# Design review: a nanobody against a DUF4242 domain-containing protein

The target is a bacterial DUF4242 domain-containing protein.

Target sequence: MSYFVVQRDLPGITPDQLTGAGLRAKTCAAEMSQEGQPLRWLRSYFLPEKEQTHCYFEGPNIEAVKELNQRAQIPFSSIFEVQELTPEVV

Starting nanobody, numbered sequentially along the chain: QLQLVESGGGLVQAGGSLRLSCTASGSISFFGWFRQGPGKEREFVAYIRWSTGPTYYADSVKGRFTISRDNAKNTLYLQMNSLKSEDTAVYYCAADEKRGGIGRLVWGKGTRVTVSS

All structures here are predicted, and every statement about binding comes from computed assessment of their interfaces, not from measurement.

## Variant 1: F30E

F30E, in the binder's CDR1, ranks lower than the starting design. The phenylalanine lies against target residues R24, T27, C28 and A72, all in helices. The glutamate variant has no reliable pose, so the explanation is an inference: a carboxylate seems a poor replacement for a broad nonpolar ring, even with R24 nearby. The start remains the working design.

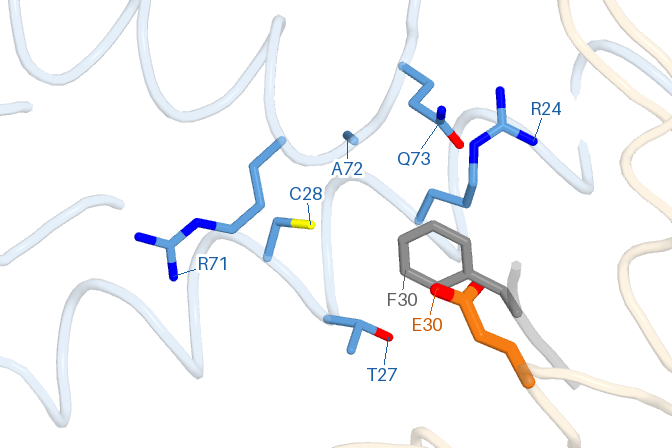
F30E beside target R24, T27, C28 and A72, with the old side chain gray, the new one orange and target residues blue. Each close-up shows one of several predicted models, with close polar atoms joined by dashes; the text goes by what most predictions agree on, which may be fewer bonds.

## Variant 2: D96T

Predicted affinity is far lower with D96T, near the beginning of CDR3. The aspartate packs against target R24 and forms a salt bridge with it. Threonine is similar in size but neutral, so losing the charge pair is the likely cost, although the variant cannot be placed with confidence.

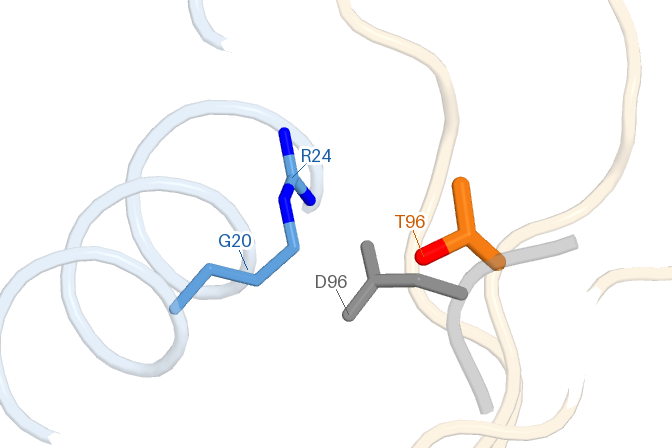
D96T with target residues G20 and R24.

## Variant 3: I102H

The CDR3 substitution I102H lowers predicted affinity. The isoleucine fits a largely hydrophobic patch of target L10, I13, Q17, A21, I74 and P75, while its backbone hydrogen-bonds to R24. No dependable pose emerges for histidine, whose flat, polar ring probably suits this patch less well than a branched hydrocarbon.

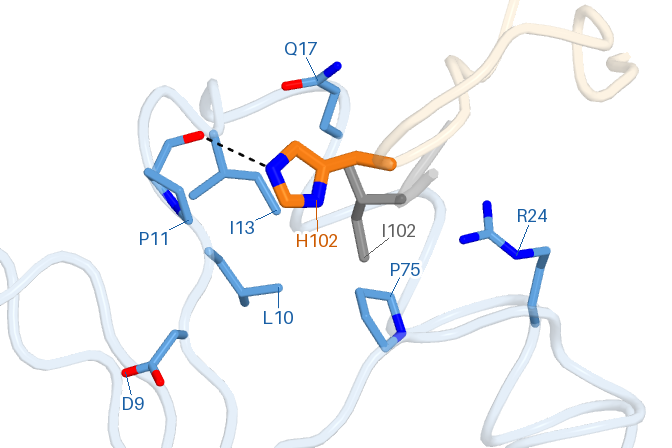
I102H among target L10, I13, Q17, R24 and P75.

## Variant 4: T52R, D96E and G101M

Combining T52R in CDR2 with D96E and G101M in CDR3 gives a variant that ranks lower. In the working design, T52 hydrogen-bonds to target E31, D96 pairs with target R24, and G101 only grazes target Q73 and P75. Glutamate keeps the negative charge, which may explain why the drop is smaller than with D96T. With three substitutions and an uncertain pose, their effects cannot be separated.

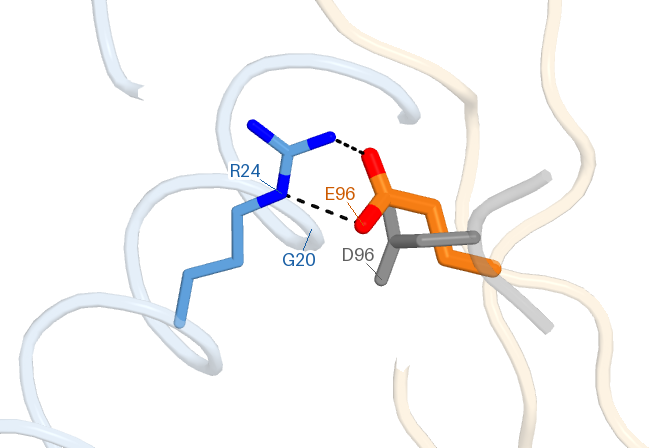
D96E next to target G20 and R24.

## Variant 5: R49S

With R49S in CDR2, the design ranks lower. The arginine forms a salt bridge with target E31 and rests against target R71, despite their like charges. Serine would remove that repulsion, but it is short and uncharged. The new pose is unresolved, though the result suggests that the salt bridge and packing outweigh the repulsion.

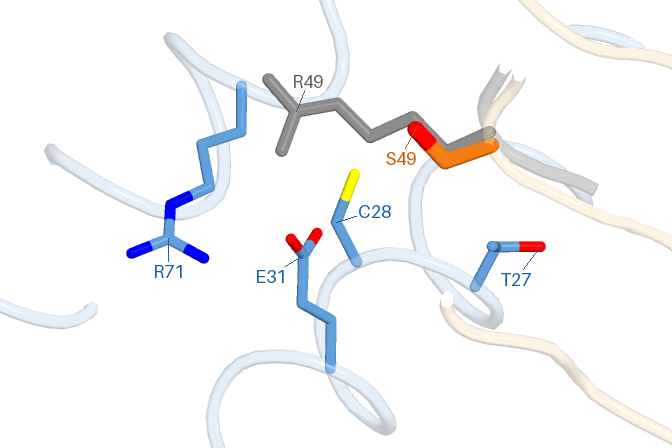
R49S with target T27, C28, E31 and R71.

## Variant 6: F30Y, R49L and D96I

Together, F30Y, R49L and D96I, one in each CDR, rank far lower than the working design. Tyrosine adds a hydroxyl to the ring that lies against target C28 and A72, while the two aliphatic residues remove the charged partners of target E31 and R24. Losing both salt bridges is a plausible cause, but there is no trustworthy pose, and the effect of F30Y alone is unknown.

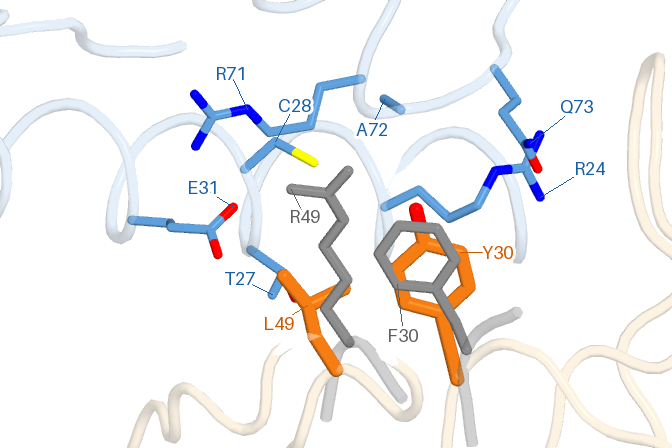
F30Y and R49L near target R24, C28, E31, R71 and A72.

## Variant 7: D96S

D96S leaves predicted affinity far lower. Serine, like threonine, offers a hydroxyl where aspartate offers target R24 a full negative charge, and again the complex cannot be modelled reliably. Because serine is unbranched, the two results point toward the missing charge more than toward threonine's shape.

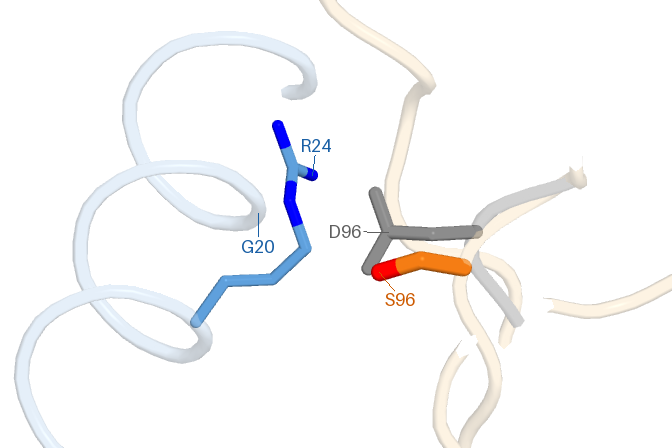
D96S alongside target G20 and R24.

## Variant 8: G101T

Predicted affinity is about unchanged by G101T in CDR3. The glycine only brushes target Q73 and P75, and threonine makes no consistent contact. Its binder neighbour I102 loses packing with target L10 and I74 and its backbone hydrogen bond to R24. The contacts do not explain why these losses leave the rank intact. The working design keeps glycine.

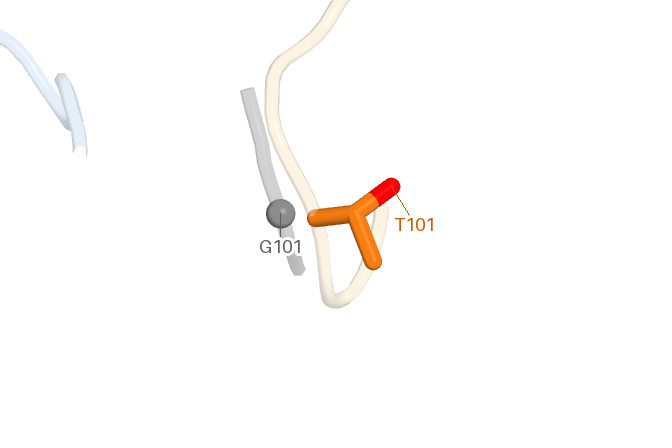
G101T, with no target residue close enough to be drawn.

## Variant 9: R49E

Reversing a CDR2 charge with R49E ranks far lower. The substitution puts an acid in place of the arginine that pairs with target E31, and no credible pose results. The drop exceeds that of R49S, which is consistent with repulsion from E31 adding to the lost salt bridge. Any attraction to target R71 appears insufficient to compensate.

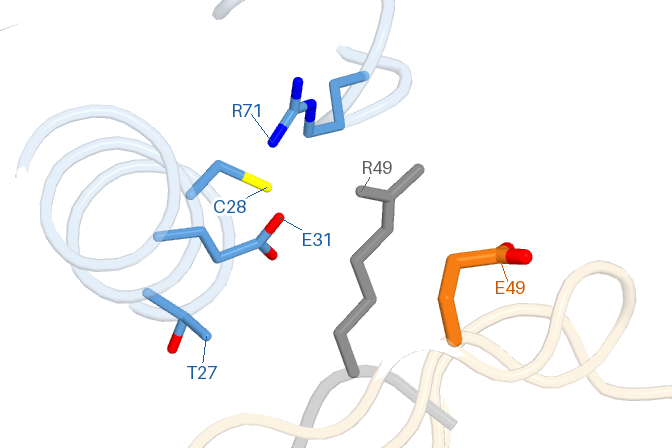
R49E near target T27, C28, E31 and R71.

## Variant 10: K98L

Predicted affinity is higher with K98L in CDR3. The lysine has no persistent contact, whereas leucine packs against target R24 and Q73. Binder D96 also gains packing with target G20. A neutral, nonpolar side chain can presumably lie along R24 more comfortably than another positive one. K98L enters the working design.

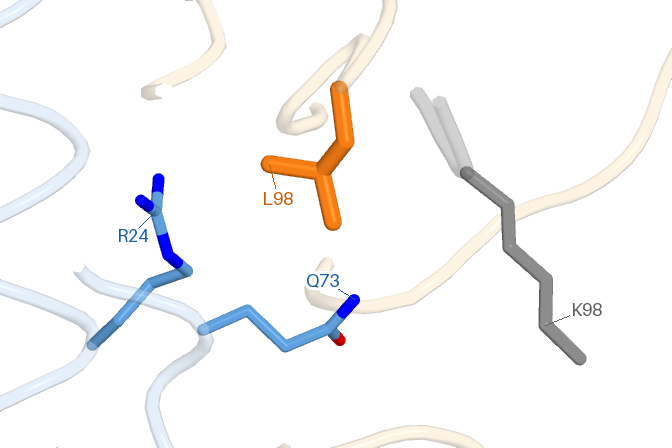
K98L with target R24 and Q73, the old binder laid onto the new pose.

## Variant 11: D96T

D96T, now alongside L98, ranks lower than the working design. Threonine still touches target R24, but the salt bridge and the packing with target G20 disappear, and binder L98 loses its own contact with R24. The penalty is milder than in variant 2, yet packing alone again seems unable to replace the charge pair. D96 stays.

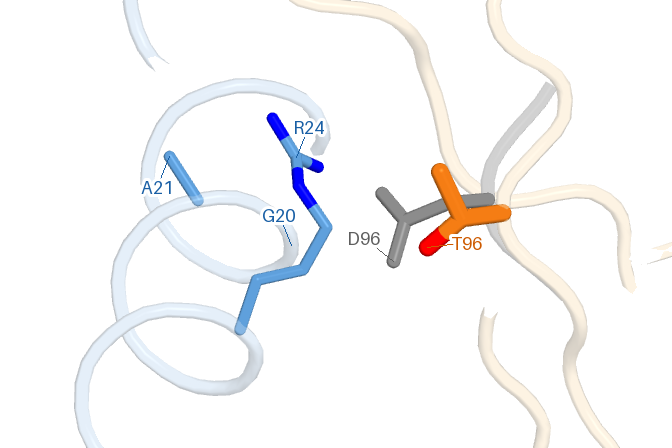
D96T beside target G20, A21 and R24.

## Variant 12: Y47N

At the edge of CDR2, Y47N sharply lowers predicted affinity. The tyrosine packs against target L23, a helical residue also contacted by binder framework residues F34 and F44. The smaller, polar asparagine would probably cover this leucine poorly, though the variant's placement is too uncertain to confirm that.

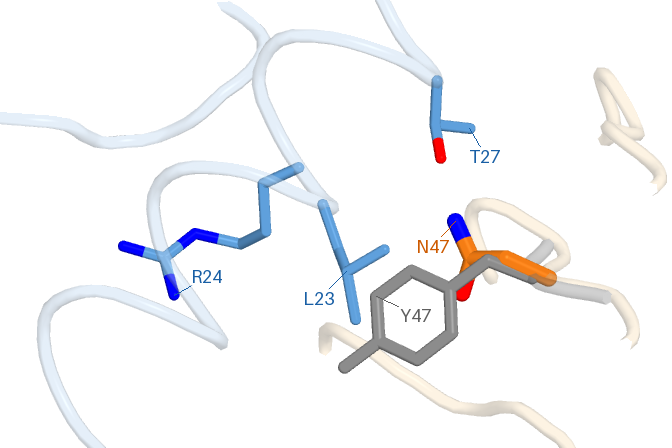
Y47N with target L23, R24 and T27, the variant laid onto the earlier design's pose.

## Variant 13: L105Y

Near the end of CDR3, L105Y ranks far lower. The leucine sits against target T19 and G20, where the glycine's lack of a side chain allows a close approach to the helix. Tyrosine is longer and more rigid and may not fit that space. Without a firm pose, crowding remains a conjecture.

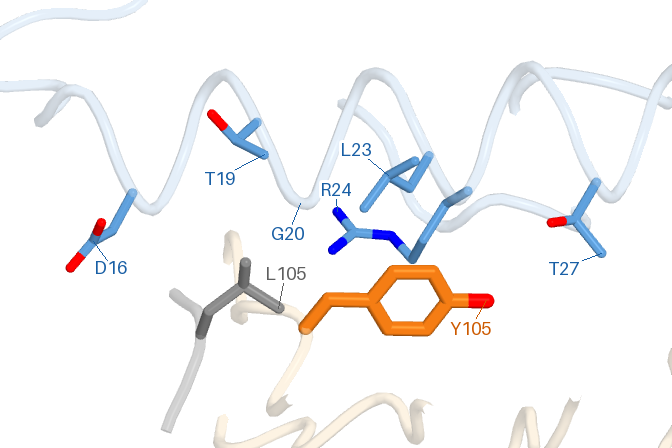
L105Y among target D16, T19, G20, L23 and R24.

## Variant 14: D96Y

Predicted affinity falls far below that of the working design with D96Y. The compact aspartate contacts target G20 and pairs with R24. Tyrosine removes the charge and adds a bulky ring, and the variant finds no well-defined pose. Bulk may contribute, but the serine and threonine results suggest that charge loss is already costly.

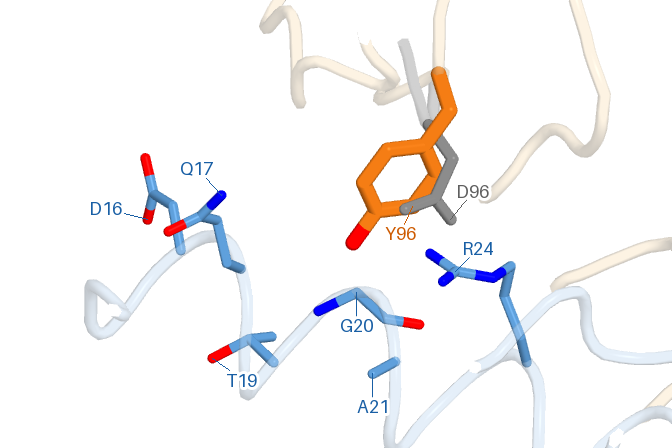
D96Y with target Q17, G20, A21 and R24, the variant laid onto the earlier design's pose.

## Variant 15: Y47W, Y56W and L105N

The variant carrying Y47W and Y56W, on either side of CDR2, plus L105N ranks far lower. W47 keeps the contact with target L23, while W56 keeps target K26 but loses T27. N105 trades leucine's packing against target T19 and G20 for contact with D16 and hydrogen bonds to the backbone of D16 and Q17. Those bonds may not repay the lost nonpolar contact, but no single substitution can be blamed.

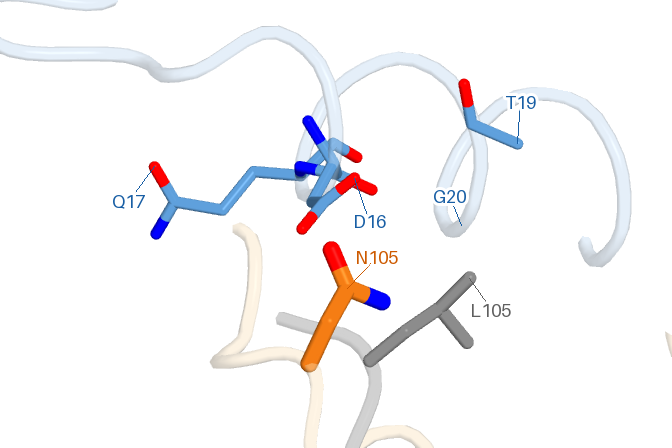
L105N beside target D16, Q17, T19 and G20.

## Variant 16: F30Q

F30Q in CDR1 gives much lower predicted affinity. In the working design the ring contacts target R24, C28 and A72; with glutamine, the binding geometry is uncertain. Since a neutral amide and the acid of variant 1 both rank below phenylalanine, the likely common cause is loss of the ring's packing surface.

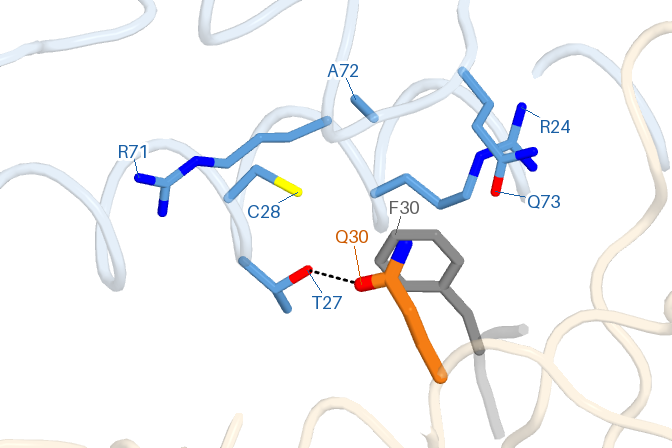
F30Q with target R24, T27, C28 and A72.

## Variant 17: Y47N, D96I and L105D

Y47N, D96I and L105D together rank lower. The binder shifts on the target: N47 hydrogen-bonds to target E31 instead of touching L23, I96 packs against target R24 and Q73, and D105 contacts target G20 and takes over the salt bridge to R24. Binder F31 now meets target R24, T27 and C28, while binder F30 loses R24 and C28 and binder F44 loses L23. This rearrangement may be why the drop is smaller than with Y47N alone. The working design is retained.

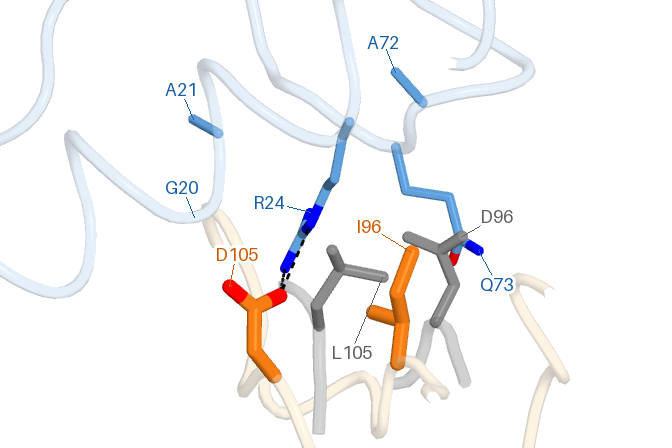
D96I and L105D with target G20, R24 and Q73, the old binder laid onto the new pose.

## Variant 18: F31A

F31A, in CDR1, ranks higher. Neither side chain holds a steady contact with the target, and the only change elsewhere is that binder D96 loses its packing with target G20, so the contacts do not explain the gain. A smaller residue might let the loop settle more favorably. F31A joins K98L in the working design.

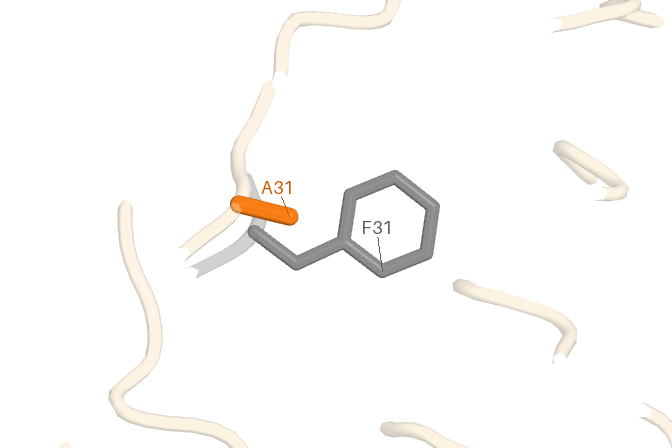
F31A, with no target residue near enough to be shown.

## Variant 19: T52G, P54S and R99S

With T52G and P54S in CDR2 and R99S in CDR3, predicted affinity is higher. G52 gives up threonine's hydrogen bond to target E31, but S54 supplies one while keeping the packing that proline makes there. Binder R49 gains packing with E31, and D96 regains it with target G20. Position 99 has no lasting contact before or after. A closer fit around E31 is plausible, although no substitution is tested alone. All three are carried forward.

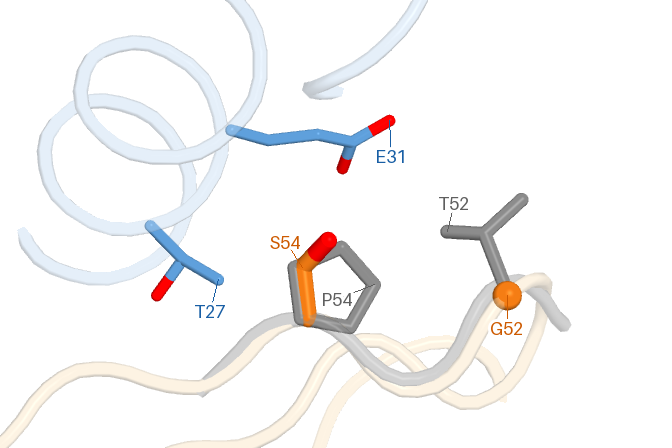
P54S and T52G near target T27 and E31.

## The final design

Variant 19 is the best design overall. It carries F31A, T52G, P54S, K98L and R99S, ranks far higher than the start, and has a confidently predicted interface.

Final sequence: QLQLVESGGGLVQAGGSLRLSCTASGSISFAGWFRQGPGKEREFVAYIRWSGGSTYYADSVKGRFTISRDNAKNTLYLQMNSLKSEDTAVYYCAADELSGGIGRLVWGKGTRVTVSS

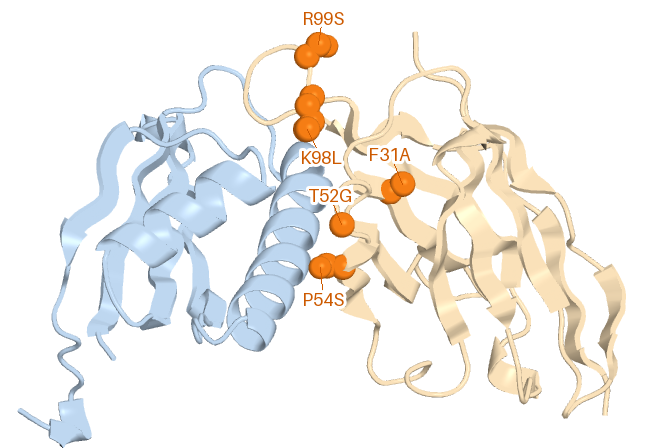
The whole final complex, with the target pale blue, the binder pale orange and the side chains that differ from the start as orange spheres.

## What this target wants from a binder

The predictions favor two charge pairs on the target's helical face: aspartate at binder position 96 for target R24, and arginine at 49 for target E31. In the best design, binder S54 also hydrogen-bonds to E31.

Around these pairs, they favor fitted nonpolar packing. Binder F30 covers target R24, C28 and A72, the aromatic F34, F44 and Y47 gather around target L23, and Y56 lies against target K26 and T27. Aliphatic side chains suit CDR3, with L98 against target Q73, I102 in the patch of target L10, I13, A21, I74 and P75, and L105 over target T19 and G20. Alanine is preferred to phenylalanine at binder position 31, while G52, S54 and S99 are supported only as a set.

On the binder, the predictions argue against neutralizing D96, removing or reversing the charge of R49, placing polar residues at 30, 47 or 102, and enlarging L105 to tyrosine. New hydrogen bonds or salt bridges do not guarantee higher predicted affinity when established packing is lost along the way.